# Substitutions in a nanobody against an endonuclease domain-containing protein

The target is an endonuclease domain-containing protein from Pseudomonadota.

Target sequence: MGFLKYEKRLTTLARANRKAPTPAENLLWQKVLRSRQFDGHKFHRQKPIGPYVVDFYCAELKLVIEVDGDSHAEQAEYDAQRTAFLGSHGLHVLRYANRDILNNLPSVFEHLQTQLETP

Starting nanobody, numbered sequentially: QVQLVESGGGLVQAGDSLRLSCAASGRASSIWVQGWFRQALGKEREFVAVIRLGDGNTYYTDSVKGRFTISRDNAKNTVYLQMNSLKPEDTAVYYCARGLPAYGDNPGDPSEYWYWGQGTQVTVSS

Here is the predicted structure of the unmutated complex.
């Protein structure tokens, strides 16, 4: 009744409003994050948190990973508001550009590892 | 940082009632799921009940349905567990937890919870 019914309704609303997964989002998911590939951590795709649906979320690391379009300057204020909201709740937000994921995934992976080794 | 403080545990007889409280420090926010896990001596920590603070939706493990009721008071940043018709099998340390369980998953995965209380003992004598 309660929790699973609510989850289904929110998932439906999120799907109605979310864009199709980008190739970069899919690449990061398939090669790095899914099935506990990244040091055994469980990541979720398209996780609703407050008014936002984030690209990837890990509870153990209190981490959100966002895959941004190639035009960071055009979205800087929106991304700042989104990041401030998530940070106000204790989430760490990492952002990677589509281009970096598609063209230089090993460097994205290494950066992600260094961020998670910092206490 | 959020601190969770449980109260209301104790020693009771089978058939009695207890009410647990879990007060959260810090800013109230509706994004959280909060509730209770329990751990009996020699057993794994198990899910009991949770409530989503934004809309009040609840979920219970099967063994407590109809006997336990979880509720919230967002103004006091507090969640309650009313435990009626207690059985010796309910004896455990009860831990309050708060987190963001994944949609579509069982909310009973402890790794989805960020903050945990220190626990309050509930002992039910036959």
């Amino acid at each position: 009744m309660g929790f699973l019914k609510y989850e289904k309704r929110l998932t439906t609303l999120a799907r109605a409003n979310r864009k199709a997964p980008t190739p970069a989002e899919n690449l990061l998911w398939q090669k790095v994050l899914r099935s506990r590939q990244f040091d055994g951590h469980k990541f979720h795709r398209q996780k609703p948190i407050g008014p936002y649906v984030v690209d990837f979320y890990c509870a153990e690391l209190k981490l959100v990973i966002e895959v941004d379009g190639d035009s960071h300057a055009e979205q800087a204020e929106y991304d700042a508001q989104r990041t401030a909201f998530l940070g106000s709740h204790g989430l760490h937000v990492l952002r990677y550009a589509n281009r970096d994921i598609l063209n230089n995934l090993p460097s994205v992976f290494e950066h992600l590892q260094t961020q998670l080794e910092t206490p | 940082q959020v601190q969770l403080v449980e109260s209301g545990g104790g020693l009771v007889q089978a058939g009695d009632s207890l009410r647990l409280s879990c007060a959260a420090s810090g800013r109230a926010s509706s994004i959280w799921v909060q509730g209770w896990f329990r751990q009996a001596l020699g057993k794994e920590r198990e899910f009991v009940a949770v409530i989503r603070l934004g809309d009040g939706n609840t979920y219970y493990t099967d063994s407590v349905k109809g006997r336990f009721t979880i509720s919230r008071d967002n103004a006091k940043n507090t969640v309650y567990l009313q435990m009626n018709s207690l059985k010796p099998e309910d004896t455990a340390v009860y831990y309050c937890a708060r987190g963001l369980p994944a949609y579509g998953d069982n909310p009973g995965d402890p790794s989805e919870y960020w903050y945990w209380g220190q626990g309050t003992q509930v002992t039910v004598s036959s």

All structures and binding effects here are computed, not measured.

## CDR3 and the target's strands

Problem: Identify the impact of E112L on this binder's predicted binding strength.

Solution: Predicted binding strength decreases sharply. Binder Glu112, in CDR3, forms a salt bridge with target Lys42 and both hydrogen-bonds to and rests against target His44. Leucine can make neither polar interaction, which probably explains the loss, although the variant has no reliable pose to inspect.

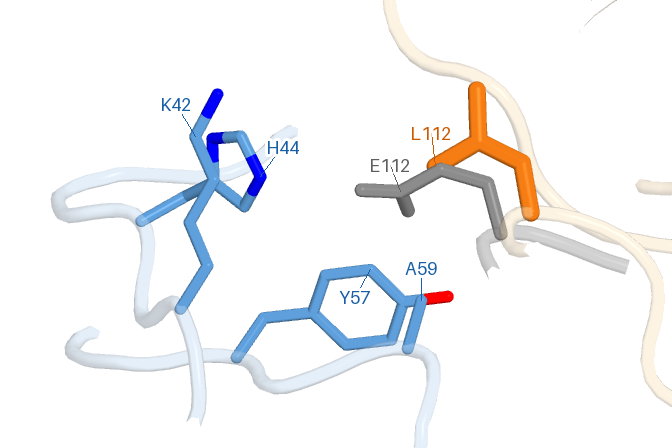
E112L, with the old side chain gray, the new one orange, and target Lys42, His44, Tyr57 and Ala59 blue. In every panel, a dashed line is a polar contact in that particular model; only those that persist from model to model count as bonds in the text.

Problem: With W114Y, is the binder expected to become less sticky toward the target?

Solution: Yes, it is predicted to be far less sticky. Binder Trp114, in CDR3, hydrogen-bonds to target Tyr57 and lies against target Lys62, Gly90 and Leu91. The tyrosine variant cannot be placed with confidence, so an aromatic ring alone seems insufficient here.

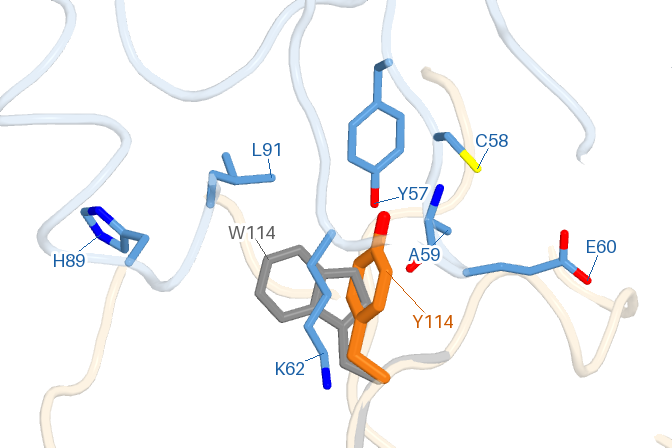
W114Y, overlaid on the earlier pose, near target Tyr57, Lys62 and Leu91.

Problem: How does predicted binding shift, if at all, with W114Q?

Solution: Predicted binding shifts upward, making this the best design so far. Binder Gln114 keeps the hydrogen bond to target Tyr57 and the packing against Lys62, exchanges Gly90 and Leu91 for Ala59, and adds a backbone hydrogen bond with Lys62. A slim, flexible amide may suit this partly polar site better than either ring.

The pose also moves, so the gain may be spread out. Binder Ala102 now meets target Pro48, binder Asp105 forms a salt bridge with target Lys47, and binder Ser111 hydrogen-bonds to target Arg36. Binder Pro101 loses its backbone hydrogen bond to target Lys47.

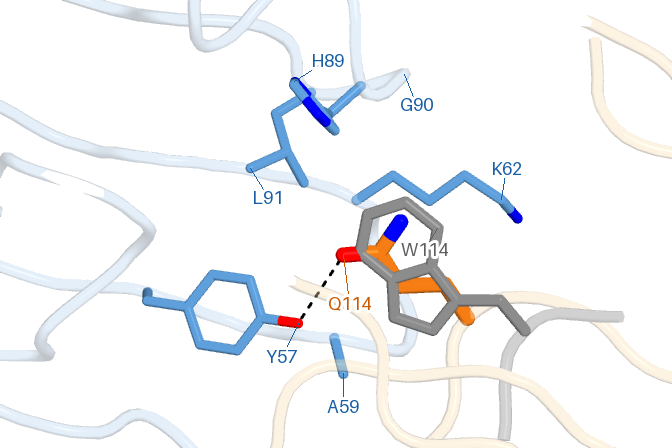
W114Q among target Tyr57, Ala59, Lys62 and Leu91.

Problem: Identify the impact of D105S on predicted binding strength.

Solution: Predicted binding strength falls steeply. Binder Asp105, in CDR3, sits against target His44 and pairs with target Lys47. With serine, no dependable pose emerges, suggesting that a neutral hydroxyl cannot replace the negative charge.

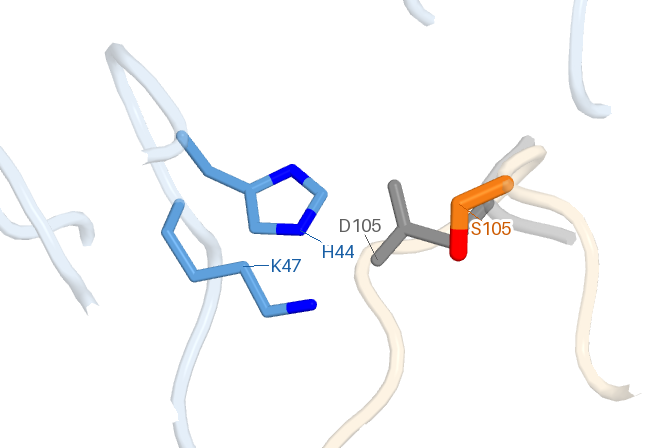
D105S, overlaid on the earlier pose, beside target His44 and Lys47.

Problem: Is L100I expected to make the binder less sticky?

Solution: No, it is predicted to be much stickier, and W114Q/L100I becomes the best design so far. Binder Leu100, in CDR3, has a backbone hydrogen bond to target Lys47 and nestles against target Ile49 and Tyr57. Ile100 shows only the hydrogen bond in this model, so the contacts do not explain the gain. Branching nearer the backbone might steady the loop.

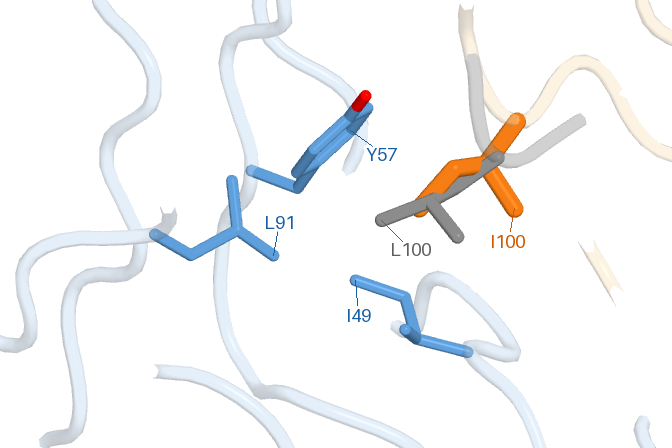
L100I near target Ile49, Tyr57 and Leu91.

## The CDR1 and CDR2 side

Problem: How does predicted binding shift, if at all, with I31L?

Solution: Predicted binding shifts far downward. At this CDR1 position, both isoleucine and leucine contact target Gly50, Phe85 and His89. Elsewhere, however, binder Asp109 loses a salt bridge with target Arg36. The different branching may alter how the whole binder sits.

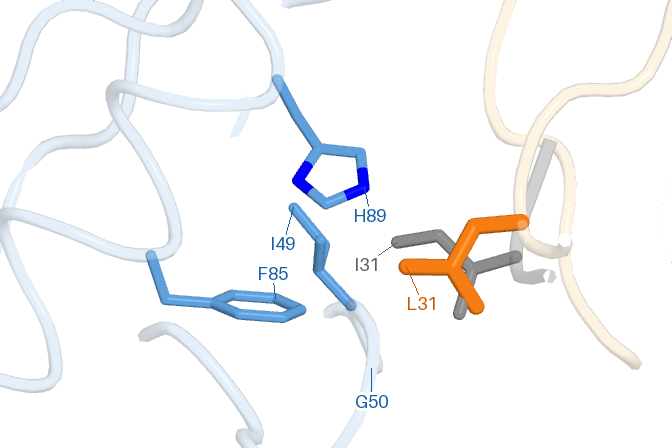
I31L with target Ile49, Gly50, Phe85 and His89.

Problem: Identify what R52K does to predicted binding strength.

Solution: Predicted binding strength decreases greatly. Binder Arg52, in CDR2, forms a salt bridge with target Glu7, whereas lysine finds no lasting partner. Both are positive, so arginine's longer reach and broader hydrogen-bonding group probably matter.

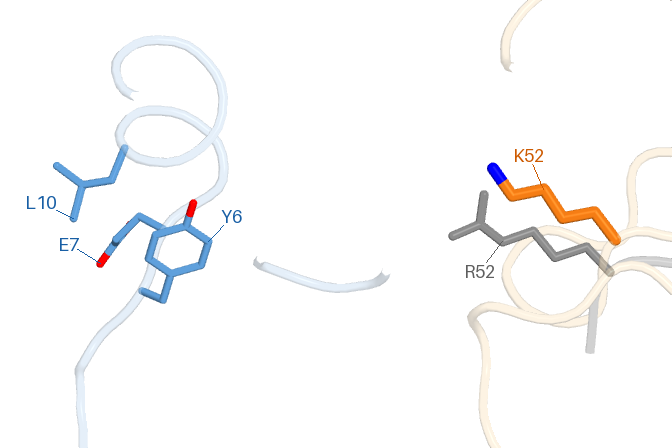
R52K near target Tyr6, Glu7 and Leu10.

## Along CDR3

Problem: With N106M, is the binder expected to become less sticky?

Solution: Yes, it is predicted to be much less sticky. Neither binder Asn106 nor the methionine holds a contact with the target, leaving the result unexplained at the interface. Asparagine may help shape the loop beside binder Asp105.

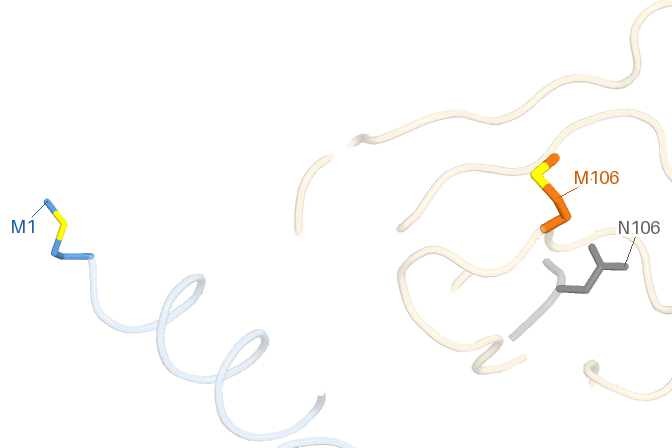
N106M with target Met1.

Problem: Which way, if either, does G104A shift predicted binding?

Solution: Predicted binding shifts steeply downward. Binder Gly104 grazes target Thr11, while alanine has no consistent contact, and binder Arg52 gains packing against target Phe3. These changes hardly account for the drop. The loop may need a backbone shape that glycine adopts more easily.

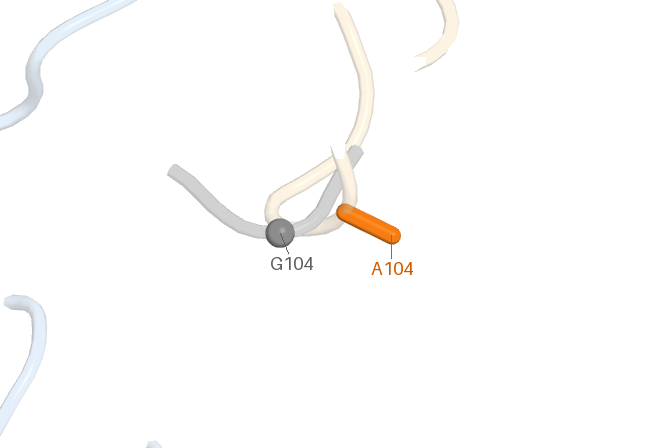
G104A, with no target residue near enough to draw.

Problem: Identify the impact of Y115H on predicted binding strength.

Solution: Predicted binding strength decreases. Binder Tyr115 and its replacement both lean on target Lys62, and binder Gln114 gains contact with target Leu91. The contacts offer no clear cause, though the larger tyrosine ring may cover the lysine's hydrocarbon chain better.

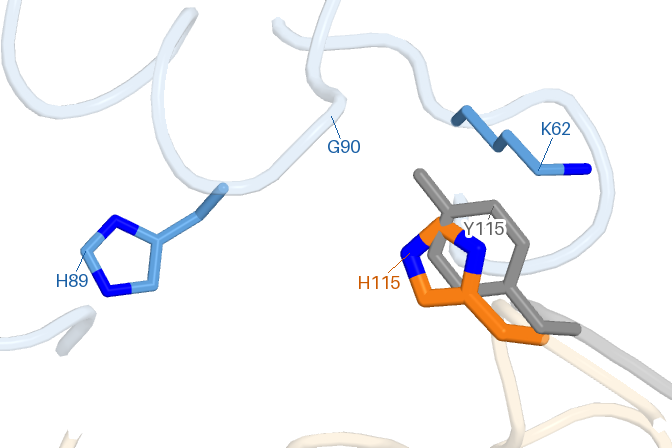
Y115H near target Lys62, His89 and Gly90.

Problem: Is the E112S variant expected to be less sticky?

Solution: Yes, it is predicted to be far less sticky. Binder Glu112 pairs with target Lys42 and hydrogen-bonds to target His44, while the serine variant has no trustworthy pose. Since leucine fares similarly, the site appears to need glutamate's charge and reach.

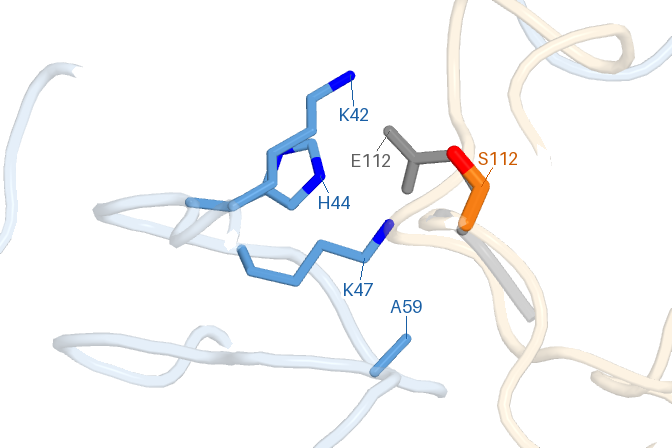
E112S, overlaid on the earlier pose, near target Lys42, His44 and Lys47.

Problem: How does predicted binding shift, if at all, with Y103E?

Solution: Predicted binding shifts upward, and W114Q/L100I/Y103E becomes the best design so far. Binder Tyr103 rests against target Glu7 and Thr11, whereas glutamate only brushes target Leu4 and Thr11. Lighter contact does not explain the gain. Longer-range attraction to target Lys8 and Arg15 is possible, but no salt bridge appears.

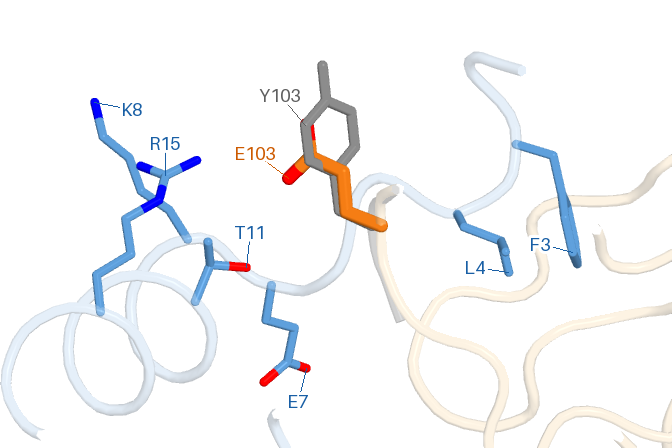
Y103E among target Leu4, Glu7, Lys8, Thr11 and Arg15.

## CDR2, CDR3 and the target's N-terminal loop

Problem: Identify what G54K does to predicted binding strength.

Solution: Predicted binding strength decreases. Neither glycine nor lysine at this CDR2 position holds a target contact, so the effect is probably indirect. In CDR1, binder Ser29 loses packing against target His89, as does binder Ile31 against target Ile49 and Gly50. New contacts from binder Glu103, Asp105 and Gln114 to target Tyr6, His44 and Leu91, respectively, apparently do not compensate.

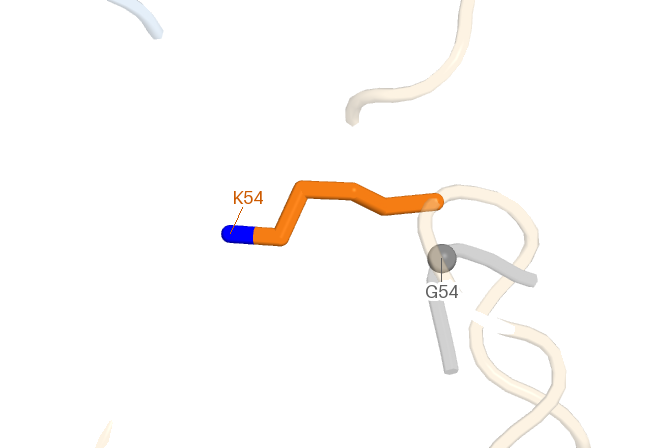
G54K, with no target residue near enough to draw.

Problem: With A102W, is the binder expected to become less sticky?

Solution: Yes, it is predicted to be less sticky. Binder Ala102 lightly touches target Leu4, Tyr6, Lys47 and Pro48, and tryptophan settles against Leu4. Binder Ile100 and Pro101 gain contacts with target Lys47, but binder Asp105 loses its salt bridge there, and binder Ile31 parts from target Ile49 and Gly50. The bulky ring may disturb the wider fit.

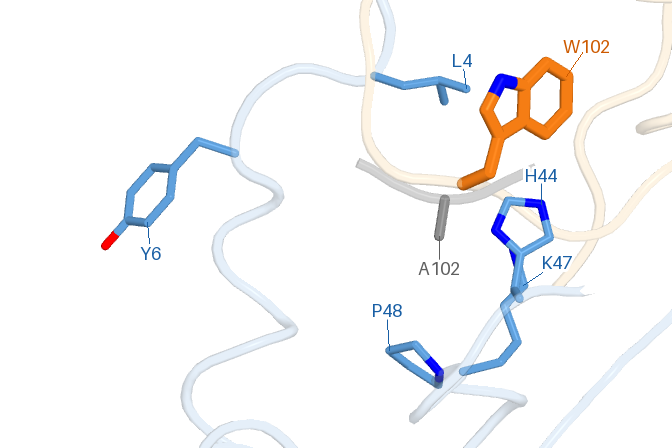
A102W among target Leu4, Tyr6, Lys47 and Pro48.

Problem: Which way, if either, does Y59W shift predicted binding?

Solution: Predicted binding hardly shifts, and the substitution is not kept. Binder Tyr59, in CDR2, lies against target Phe3, while tryptophan makes no persistent contact. That interaction seems dispensable, perhaps because other binder residues also surround the phenylalanine.

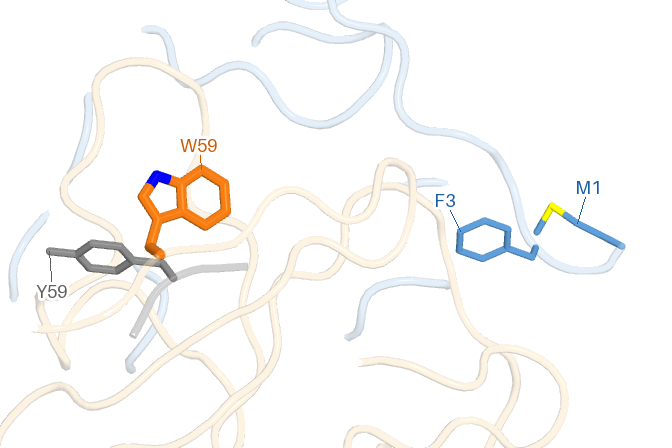
Y59W near target Met1 and Phe3.

Problem: Identify the impact of N57E on predicted binding strength.

Solution: Predicted binding strength is essentially unaffected, so binder Asn57 stays. This CDR2 residue contacts target Phe3, whereas glutamate skims target Lys5 and Tyr6 without forming a salt bridge. Binder Pro107 also loses contact with target Leu4. This part of the interface seems to tolerate some rearrangement.

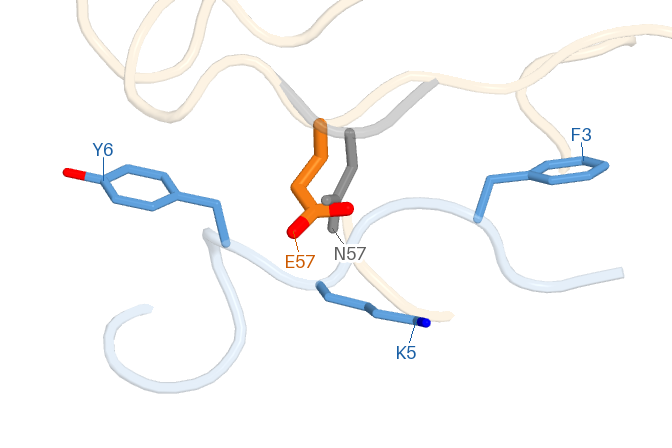
N57E beside target Phe3, Lys5 and Tyr6.

Problem: Is A102E expected to make the binder less sticky?

Solution: Yes, predicted stickiness falls. Like binder Ala102, glutamate only grazes target Lys47 and Pro48, and it exchanges faint contacts with target Leu4 and Tyr6 for Arg15. The pose moves, separating binder Ile31 from target Ile49, and binder Ile100 from target Ile49 and Tyr57. Together with A102W, this suggests that the position suits a small side chain.

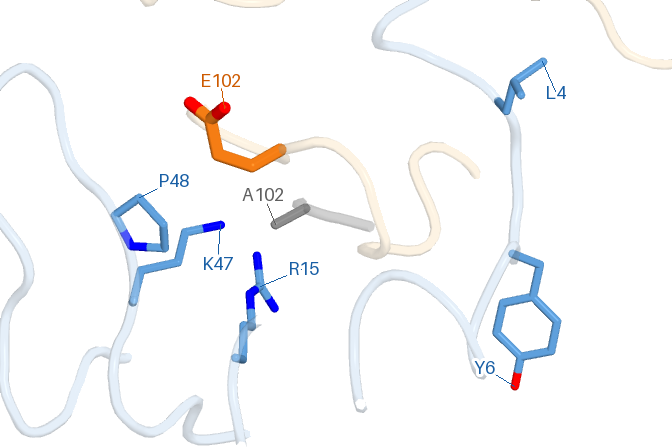
A102E near target Arg15, Lys47 and Pro48.

Problem: How does predicted binding shift, if at all, with P101Y?

Solution: Predicted binding stays about level, and the substitution is not kept. Binder Pro101 brushes target Leu4 and Lys47, while tyrosine lies against target Phe3 and Leu4. Binder Ala102 gains packing with target Lys47 and Pro48, but binder Ile100 leaves target Tyr57 and binder Pro107 leaves target Leu4. The gains and losses plausibly cancel.

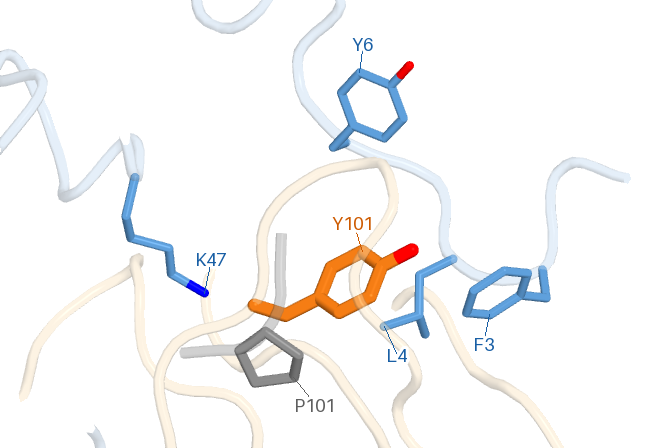
P101Y among target Phe3, Leu4, Tyr6 and Lys47.

## The whole interface

The best design overall carries L100I/Y103E/W114Q and is predicted to bind far better than the starting nanobody.

Final sequence: QVQLVESGGGLVQAGDSLRLSCAASGRASSIWVQGWFRQALGKEREFVAVIRLGDGNTYYTDSVKGRFTISRDNAKNTVYLQMNSLKPEDTAVYYCARGIPAEGDNPGDPSEYQYWGQGTQVTVSS

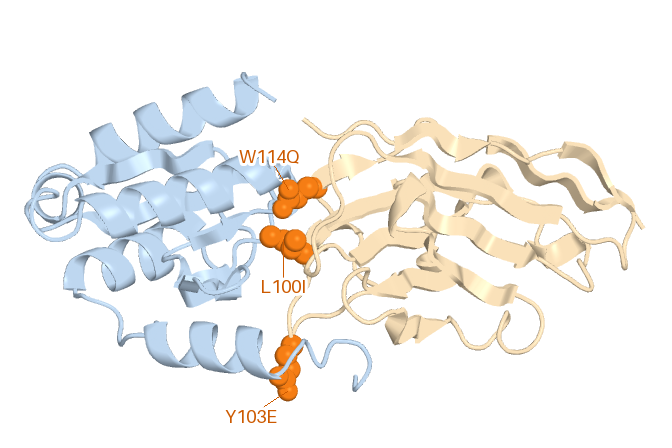
The final complex, with the target pale blue, the binder pale orange and the L100I/Y103E/W114Q side chains as orange spheres.

The predictions favor an acidic CDR3 facing the target's basic residues. Binder Asp105 pairs with target Lys47, binder Asp109 with target Arg36 and Lys42, and binder Glu112 with target Lys42 while hydrogen-bonding to His44. They also prefer glutamine at binder position 114, hydrogen-bonded to target Tyr57, and glutamate over tyrosine at binder position 103.

Hydrophobic shape appears to matter too. Isoleucine is favored over leucine at binder positions 31 and 100. In the final model both meet target Ile49, with the former also covering target Gly50, Phe85 and His89, and the latter target Tyr57. Binder position 52 favors arginine, which now lies against target Phe3 and Tyr6 and hydrogen-bonds to the backbone of target Leu4. Binder position 115 favors tyrosine over histidine against target Lys62.

In the binder, the predictions argue against removing the charge at 105 or 112, placing tyrosine at 114, enlarging Ala102, or assuming that Gly54, Gly104 and Asn106 are free to change because they make little or no contact. Binder positions 57, 59 and 101 accept the substitutions tried, with no clear predicted gain.